Variants of an antibody Fv directed at a ribonuclease inhibitor

The target was a ribonuclease inhibitor from Pseudomonadota, with the sequence: MTKTLTLEGARIRDIASFYAEVNRVFMAGENWTLGESLDAFEDMLHGGYGAIAGREPVRLVWKDLEASRSALGAEATAAQLRAKLQRPDLFDVARIGRQLDAVERGEGPTYFDTILHILAGHPNIELVAA

The starting Fv, with heavy (HC) and light (LC) chains each numbered sequentially, was: VH: QVQLQESGPGLVKPSETLSLTCTVSGFIIDDDTWHWVRQAPGKGLEWLGVIEGKNVKLYNTPFTSRLTISVDTSKNQFSLKLSSVTAADTAVYYCARQDGNSLDHWGQGTLVTVSS VL: EIVLTQSPDFQSVTPKEKVTITCRASQSVSPRFHWYQQKPDQSPKLLIKHAKTLESGIPSRFSGSGSGTDFTLTINSLEAEDAATYYCQQNDGYEGTFGQGTKLEIK

Folding the sequences together gives this model.
Amino acid sequence: MTKTLTLEGARIRDIASFYAEVNRVFMAGENWTLGESLDAFEDMLHGGYGAIAGREPVRLVWKDLEASRSALGAEATAAQLRAKLQRPDLFDVARIGRQLDAVERGEGPTYFDTILHILAGHPNIELVAA
Amino acid sequence: QVQLQESGPGLVKPSETLSLTCTVSGFIIDDDTWHWVRQAPGKGLEWLGVIEGKNVKLYNTPFTSRLTISVDTSKNQFSLKLSSVTAADTAVYYCARQDGNSLDHWGQGTLVTVSS
Amino acid sequence: EIVLTQSPDFQSVTPKEKVTITCRASQSVSPRFHWYQQKPDQSPKLLIKHAKTLESGIPSRFSGSGSGTDFTLTINSLEAEDAATYYCQQNDGYEGTFGQGTKLEIK
Repeated sequence: MTKTLTLEGARIRDIASFYAEVNRVFMAGENWTLGESLDAFEDMLHGGYGAIAGREPVRLVWKDLEASRSALGAEATAAQLRAKLQRPDLFDVARIGRQLDAVERGEGPTYFDTILHILAGHPNIELVAA
Repeated sequence: QVQLQESGPGLVKPSETLSLTCTVSGFIIDDDTWHWVRQAPGKGLEWLGVIEGKNVKLYNTPFTSRLTISVDTSKNQFSLKLSSVTAADTAVYYCARQDGNSLDHWGQGTLVTVSS
Repeated sequence: EIVLTQSPDFQSVTPKEKVTITCRASQSVSPRFHWYQQKPDQSPKLLIKHAKTLESGIPSRFSGSGSGTDFTLTINSLEAEDAATYYCQQNDGYEGTFGQGTKLEIK
């Protein structure tokens, strides 16, 4: 009786396509599009809108998870942080620069790591690697 | 001080389920990421799987059908179940804590022998 | 699958000598590459994280270098207490792979 949602990891080749897949899977019943941010992703997981109702049990199958891990890895993360460094009007560039250095050394979290960490904060959602 | 301690039966019969528990002190188990690693006699280290929270679990590919890792937050413990064991599963089993992306704390290890 | 191959498998060494252990990955790996020391009848102990960064409390005679496919652990001026088995590990995300180990024995 547990609702199953499936992310097609083969469709995830970068951060933008991750959100395209999230919107396809979670937001099909909505007349608006989830913003491309981890804050928006986490907010959606609380179940106030999209495919998850409240705190219902969900089985989230992530197909080709290793391909997604690579696509959302250090290279993609560093590229996003470099883009943020071009907007000092919006971001603390000293902090972003330290984050970028940490990612390039392998110490800081990748975008994929952060997605999994967010999922770990939502125990009603069981991640299944496929 | 962070301490990890493995416990469970030291002898398991073939085809049965190996069941181990890691008791954690010095940390709240929900705040970190926890691993199981094993070492067959005279052999190297073999990563088995990881859990973050109660619900993010990744297993080494050969074990995906036989391995279950779970957390009991009330006892500050996480556990390992490996079904359908054979002599090849005889090993010292370690639990370990991940800090960042390296394994900075390890339990003492417990030998599990699979024998008729 | 990424395979880590250490060299040598075994080495008999003299105190105060420089010792070099290598680890080769079957394909390029991220800086999430670590070295562990395991003394007889003990648990593994983290020595070096991210290829080059010494873990707190580890003597400065240990150092690491390398990137991509080739990594090296160096012990400058070996001590008797360094007799142990050394393992490399790559860990990109949660999944990790260990090398087969290098056993150092004091002559």

All structures and binding effects described here were predicted by computation, and none was measured.

With LC R32T, predicted binding fell sharply. In the starting design, which served as the template, LC Arg32 of CDR-L1 formed a salt bridge with target Asp113 and hydrogen bonds to the backbone of target Gly106 and Gly108. The variant could not be placed reliably on the target, probably because threonine has neither the charge nor the reach to replace those bonds.

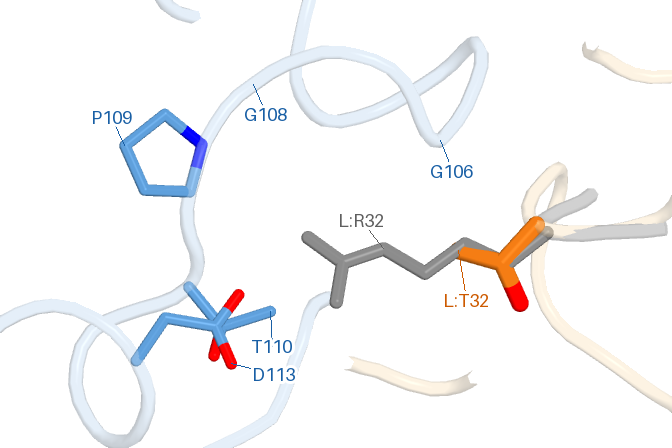
LC R32T overlaid on the template's pose near target Gly106, Gly108 and Asp113, with the old side chain gray, the new one orange and target residues blue. Throughout, dashed lines are the polar contacts of just the one model drawn; the text counts only contacts that most of the models share.

Introduced into the same template, HC E52Y was a neutral change for predicted binding. HC Glu52 of CDR-H2 had hydrogen-bonded to target His117 and lain against His117 and Ala120. Tyrosine rested on target Leu116 instead, while HC Val56 gained contact with target Leu127. New nonpolar packing may have offset the lost bond. The mutation was not retained.

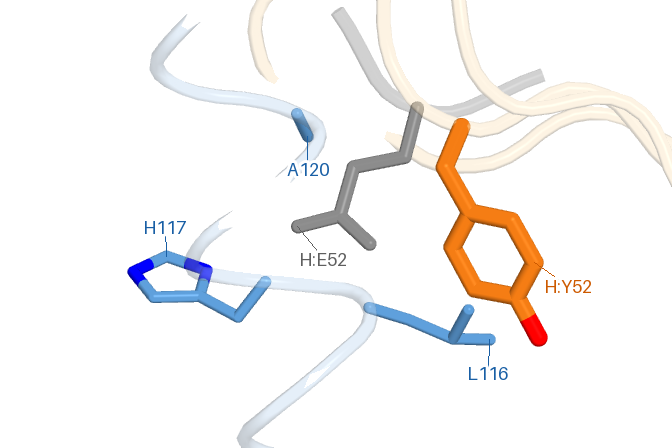
HC E52Y beside target Leu116, His117 and Ala120.

The HC N101T variant's modelled grip on the target was far looser than before. HC Asn101 of CDR-H3 had hydrogen-bonded to the backbone of target Gly106, and no dependable pose emerged with threonine. Its shorter, branched side chain presumably could not bring a donor to the same spot, and asparagine was kept.

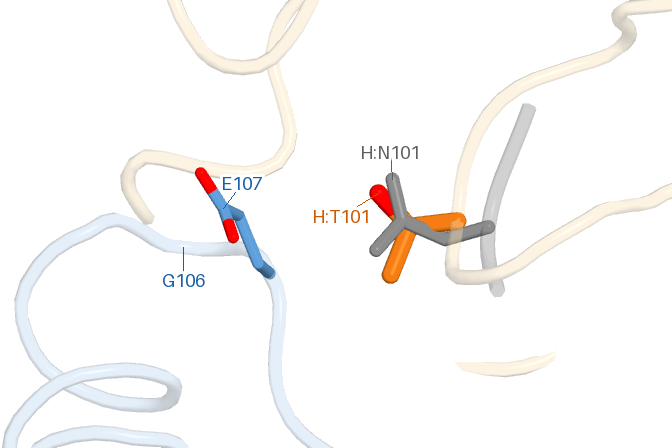
HC N101T beside target Gly106 and Glu107.

The LC P31L variant was predicted to bind the target better, and it became the template. LC Pro31 of CDR-L1 had touched target Arg105 and Gly106, whereas leucine touched only Arg105. Elsewhere, the backbones of LC Asn91 and Gly93 gained hydrogen bonds to target Arg69, and LC Glu95 no longer sat near the like charge of target Glu66, although LC Arg32 now approached Arg69. The benefit may therefore have come from a resettling of the light-chain loops.

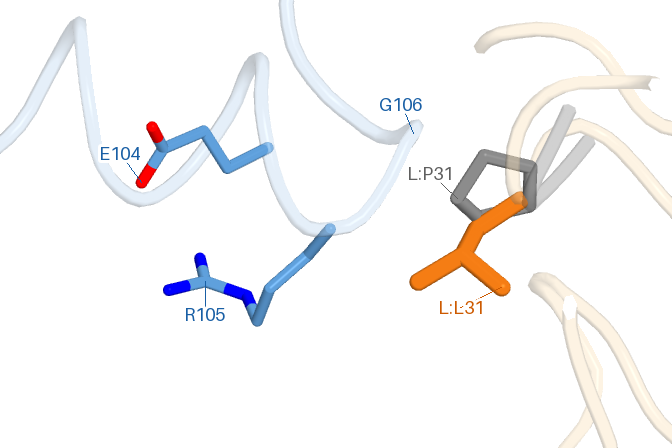
LC P31L beside target Glu104, Arg105 and Gly106.

With LC L31M+R32N, the design ranked far below the new template in predicted binding. No reliable complex was obtained. LC Leu31 had lain against target Arg105, and LC Arg32 had bonded to target Asp113 and the Gly108 backbone. The mutations were not separated, but the R32T result suggested that losing arginine could suffice.

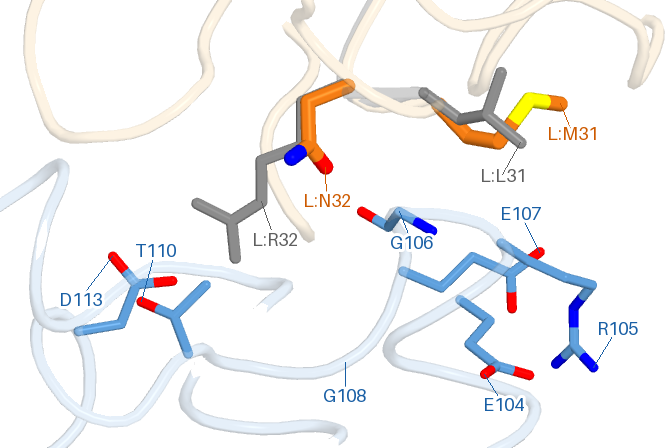
LC L31M+R32N overlaid on the template's pose near target Arg105, Gly108 and Asp113.

Computed binding dropped steeply with HC L58D. HC Leu58 of CDR-H2 had made a hydrophobic contact with target Leu65, and the variant's position on the target was uncertain. Aspartate is costly to strip of water and was probably a poor partner for that leucine.

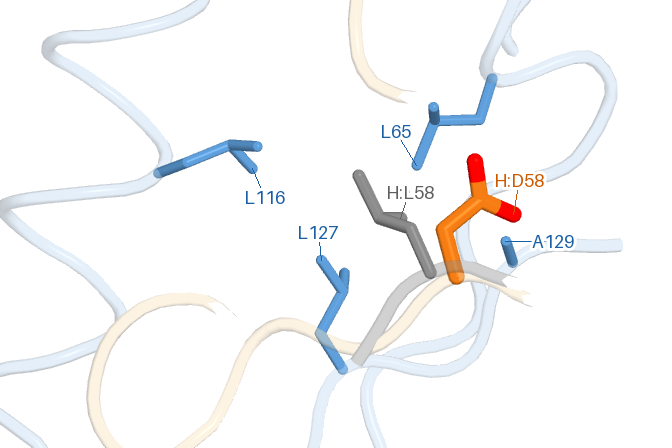
HC L58D overlaid on the template's pose near target Leu65, Leu116 and Leu127.

Introduced into CDR-L3, LC G93E+Y94N was a major setback for predicted binding. The template's LC Gly93 backbone bonded to target Arg69, while LC Tyr94 lay across target Leu65, Glu66 and Arg69 and made a backbone hydrogen bond to Glu66. The variant yielded no trustworthy pose. Either removing the ring or adding an acid near the target's acidic residues could have been responsible.

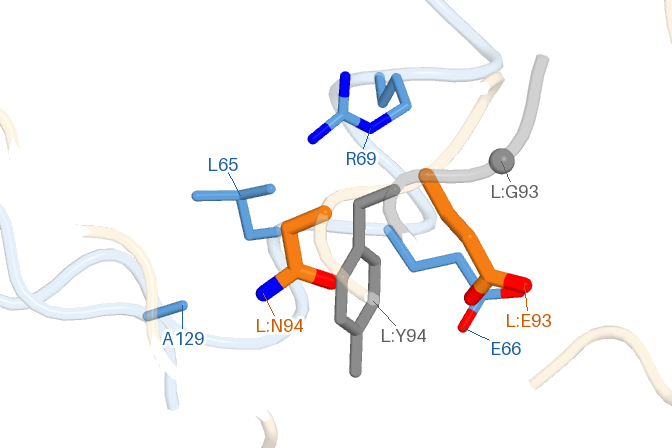
LC G93E+Y94N beside target Leu65, Glu66 and Arg69.

The LC G93S+Y94H variant's predicted grip was far tighter than before, and both mutations entered the template. LC Ser93 kept the backbone bond to target Arg69, packed against Arg69 and Phe112, and hydrogen-bonded to target Thr110 and Asp113. LC His94 lay on target Leu116, away from the tyrosine's former partners. A small hydroxyl and a compact ring appeared to suit this partly polar surface, although this design could not divide the credit between them.

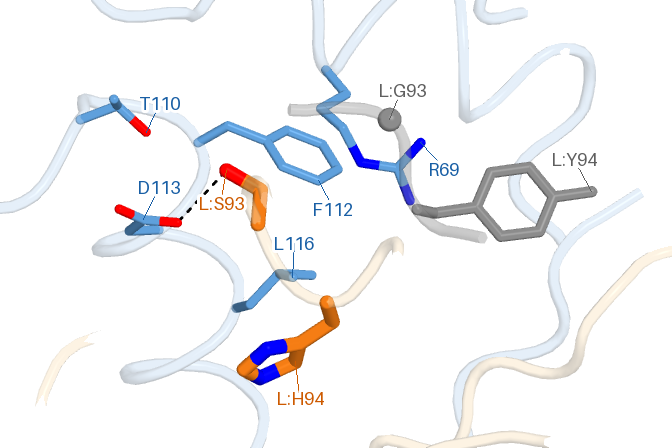
LC G93S+Y94H near target Arg69, Thr110, Phe112, Asp113 and Leu116, with the previous binder overlaid on the new pose.

The HC V56Y + LC S93F variant was expected to bind the target much worse. HC Val56 had nestled among target Leu116, Leu119 and Ala120, and LC Ser93 had bonded to target Thr110 and Asp113. The variant could not be positioned with confidence. An aromatic ring may have been too bulky at either site, and phenylalanine also lacked the hydroxyl.

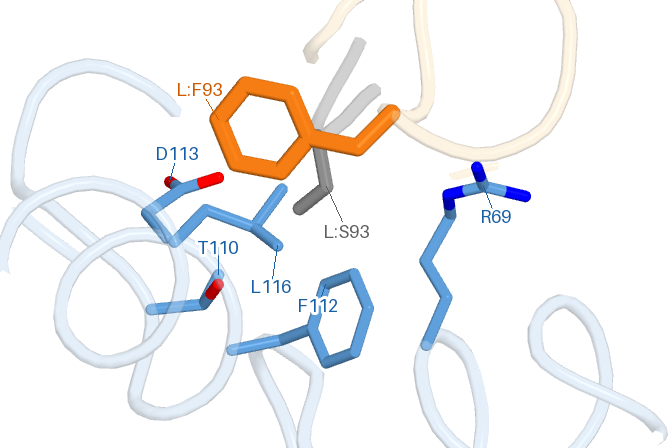
LC S93F overlaid on the template's pose near target Arg69, Thr110, Phe112 and Asp113.

With LC L31V+S93Q, the binder was predicted to rank far below the template. LC Val31 preserved the contact with target Arg105, but LC Gln93 only grazed target Arg69 and made none of serine's hydrogen bonds. The contacts thus pointed to position 93, where glutamine was perhaps too long, without excluding a cost from valine.

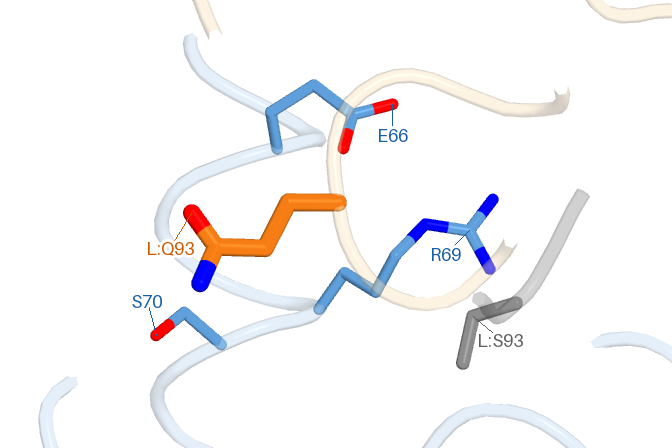
LC S93Q near target Glu66, Arg69 and Ser70, with the template overlaid on the variant's pose.

Predicted binding went up with LC S93G+E95S, which became the template. The restored LC Gly93 kept only its backbone bond to target Arg69. LC Ser95 gave up glutamate's salt bridge with Arg69 but also removed a negative charge that, in the preceding template, lay near target Glu66. Meanwhile LC His94 gained a backbone bond to Arg69 as LC Asp92 lost one, His94 packed against target Asp113, and HC Glu52 packed against target His117. Relief of repulsion and a better-seated histidine may together have outweighed the lost contacts.

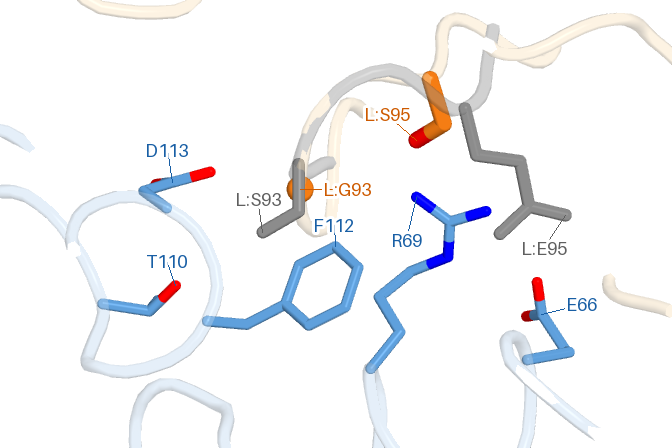
LC S93G+E95S beside target Glu66, Arg69, Thr110 and Asp113.

Introduced into this template, HC G53Y + LC H94I was a large setback for computed binding. HC residue 53 merely brushed target Ala120 as either glycine or tyrosine. LC Ile94 still touched target Leu116 but lost histidine's hydrogen bonds to target Asp113 and Arg69. The LC Gly93 bond to Arg69 and some CDR-H2 packing also disappeared, and new bonds from LC Asp92 and Ser95 apparently did not compensate. Nonpolar contact alone seemed insufficient at LC position 94, although replacing the HC glycine may also have strained its loop.

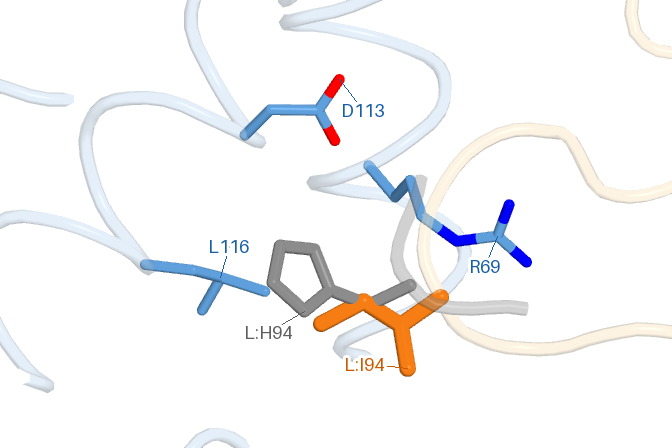
LC H94I beside target Arg69, Asp113 and Leu116.

The modelled grip of the HC E52L + LC H94G variant was looser than the template's. HC Leu52 lay against target Leu116, His117 and Ala120 but could not hydrogen-bond to His117, and LC Gly94 made no persistent contact with the target. Because E52Y had lost the same bond without penalty, removal of the histidine was the likelier cause.

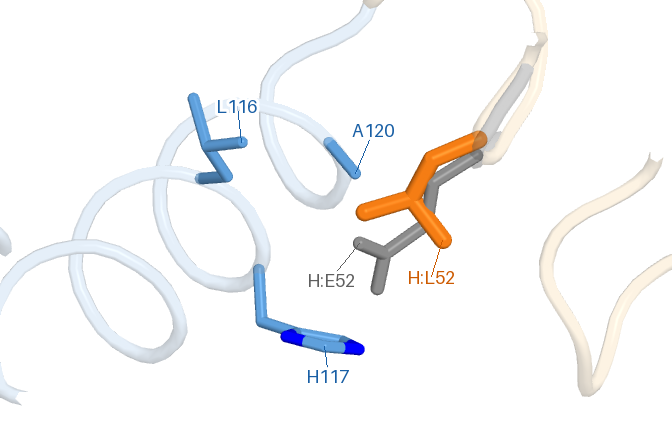
HC E52L beside target Leu116, His117 and Ala120.

The HC E52I + LC H94Y variant was predicted to bind the target worse. HC Ile52 touched target Leu116 and Ala120 and lost the bond to His117. LC Tyr94 hydrogen-bonded to target His117 and packed against Asp113 and Leu116, but lacked histidine's bonds to Asp113 and Arg69. Although LC Arg32 regained a bond to the target Gly106 backbone, the result again suggested a preference for histidine without isolating it.

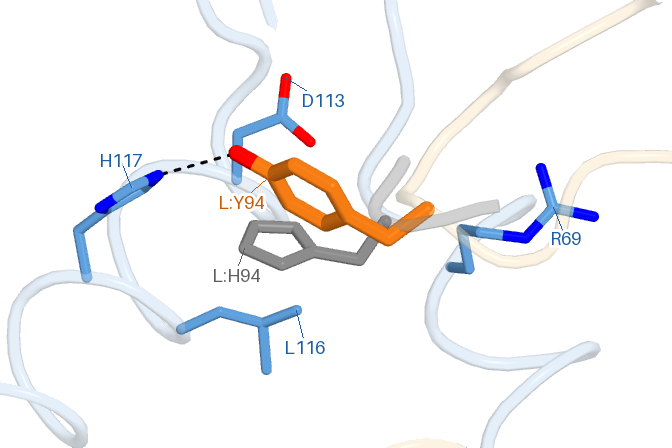
LC H94Y beside target Arg69, Asp113, Leu116 and His117.

With LC S30K+D92E, the design ranked below the template in expected binding. LC residue 30 stayed at the margin, near target Ala74. LC Asp92 had formed a salt bridge with target Arg69, despite the nearby Glu66, whereas the longer glutamate only skimmed target Arg69, Gly73 and Ala74. LC His94 also lost its bond to Arg69 and its packing against target Asp113. Conserving the charge apparently did not conserve the geometry, though the lysine may have contributed.

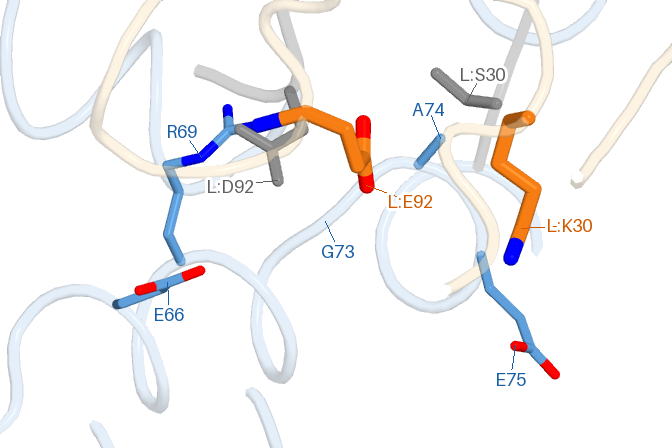
LC S30K+D92E beside target Glu66, Arg69, Ala74 and Glu75.

Modelled binding went down sharply with HC N55L + LC S95D. HC Asn55 of CDR-H2 had hydrogen-bonded to the backbone of target Leu119, His122 and Ile125, which a leucine side chain cannot do. LC Ser95 had scarcely met target Arg69, and aspartate may have revived the repulsion with target Glu66. With no credible pose for the variant, both explanations remained open.

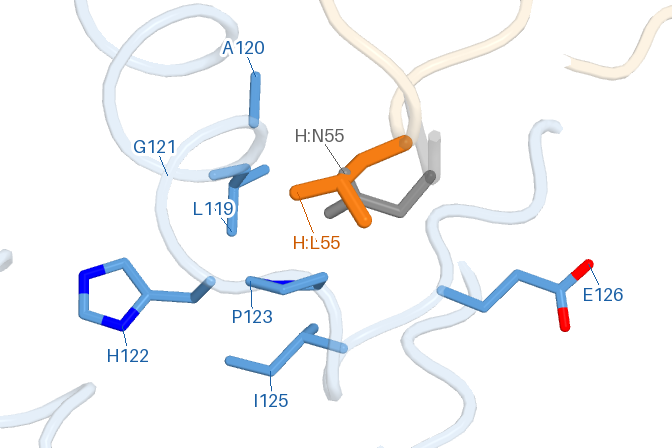
HC N55L overlaid on the template's pose near target Leu119, His122 and Ile125.

Introduced into the template, LC L31Y+G93S was a setback for predicted binding. LC Tyr31 lay against target Arg105 as leucine had, and LC Ser93 recovered its bonds to target Thr110 and Asp113. Other light-chain contacts were gained too, but LC His94 lost its backbone bond to target Arg69 and its packing against Asp113. The contacts did not clearly explain the decline, which might have reflected the displaced histidine or the bulkier tyrosine.

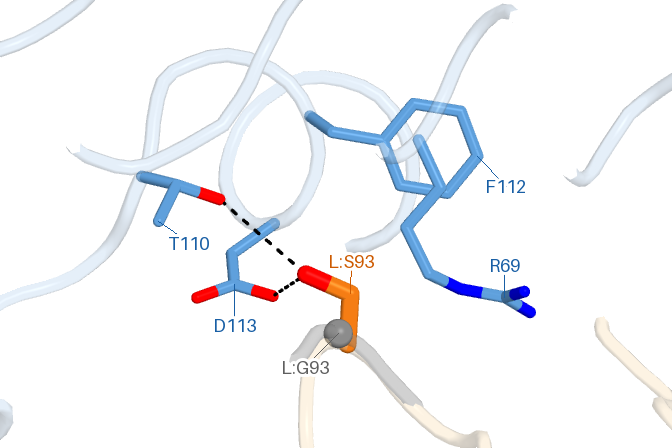
LC G93S beside target Arg69, Thr110, Phe112 and Asp113.

The best design of the series carried LC P31L+Y94H+E95S with an unchanged HC. It had a confidently modelled interface and was predicted to bind far better than the starting Fv. Its sequence was: VH: QVQLQESGPGLVKPSETLSLTCTVSGFIIDDDTWHWVRQAPGKGLEWLGVIEGKNVKLYNTPFTSRLTISVDTSKNQFSLKLSSVTAADTAVYYCARQDGNSLDHWGQGTLVTVSS VL: EIVLTQSPDFQSVTPKEKVTITCRASQSVSLRFHWYQQKPDQSPKLLIKHAKTLESGIPSRFSGSGSGTDFTLTINSLEAEDAATYYCQQNDGHSGTFGQGTKLEIK

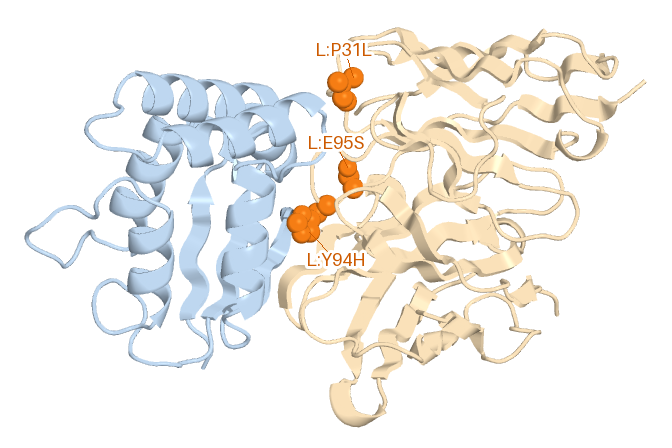
The final complex, with the target pale blue, the binder pale orange and the side chains of LC P31L+Y94H+E95S as orange spheres.

Overall, the predictions favored a binder that combined specific polar bonds with compact hydrophobic packing. Single mutations gave the clearest support to LC Arg32, paired with target Asp113, HC Asn101, bonded to the target Gly106 backbone, and HC Leu58, set against target Leu65. They also favored leucine over proline at LC position 31, while HC position 52 tolerated tyrosine in place of glutamate. Paired mutations suggested, less directly, keeping HC Asn55 for its bonds to the target backbone and a small hydrophobic residue at HC position 56.

In CDR-L3, the predictions favored LC Asp92 facing target Arg69, glycine or serine at position 93, histidine at 94 spanning target Asp113 and Leu116, and a small neutral residue at 95. They argued against shortening LC Arg32, charging HC position 58, placing large side chains at LC position 93 and adding acids near target Glu66.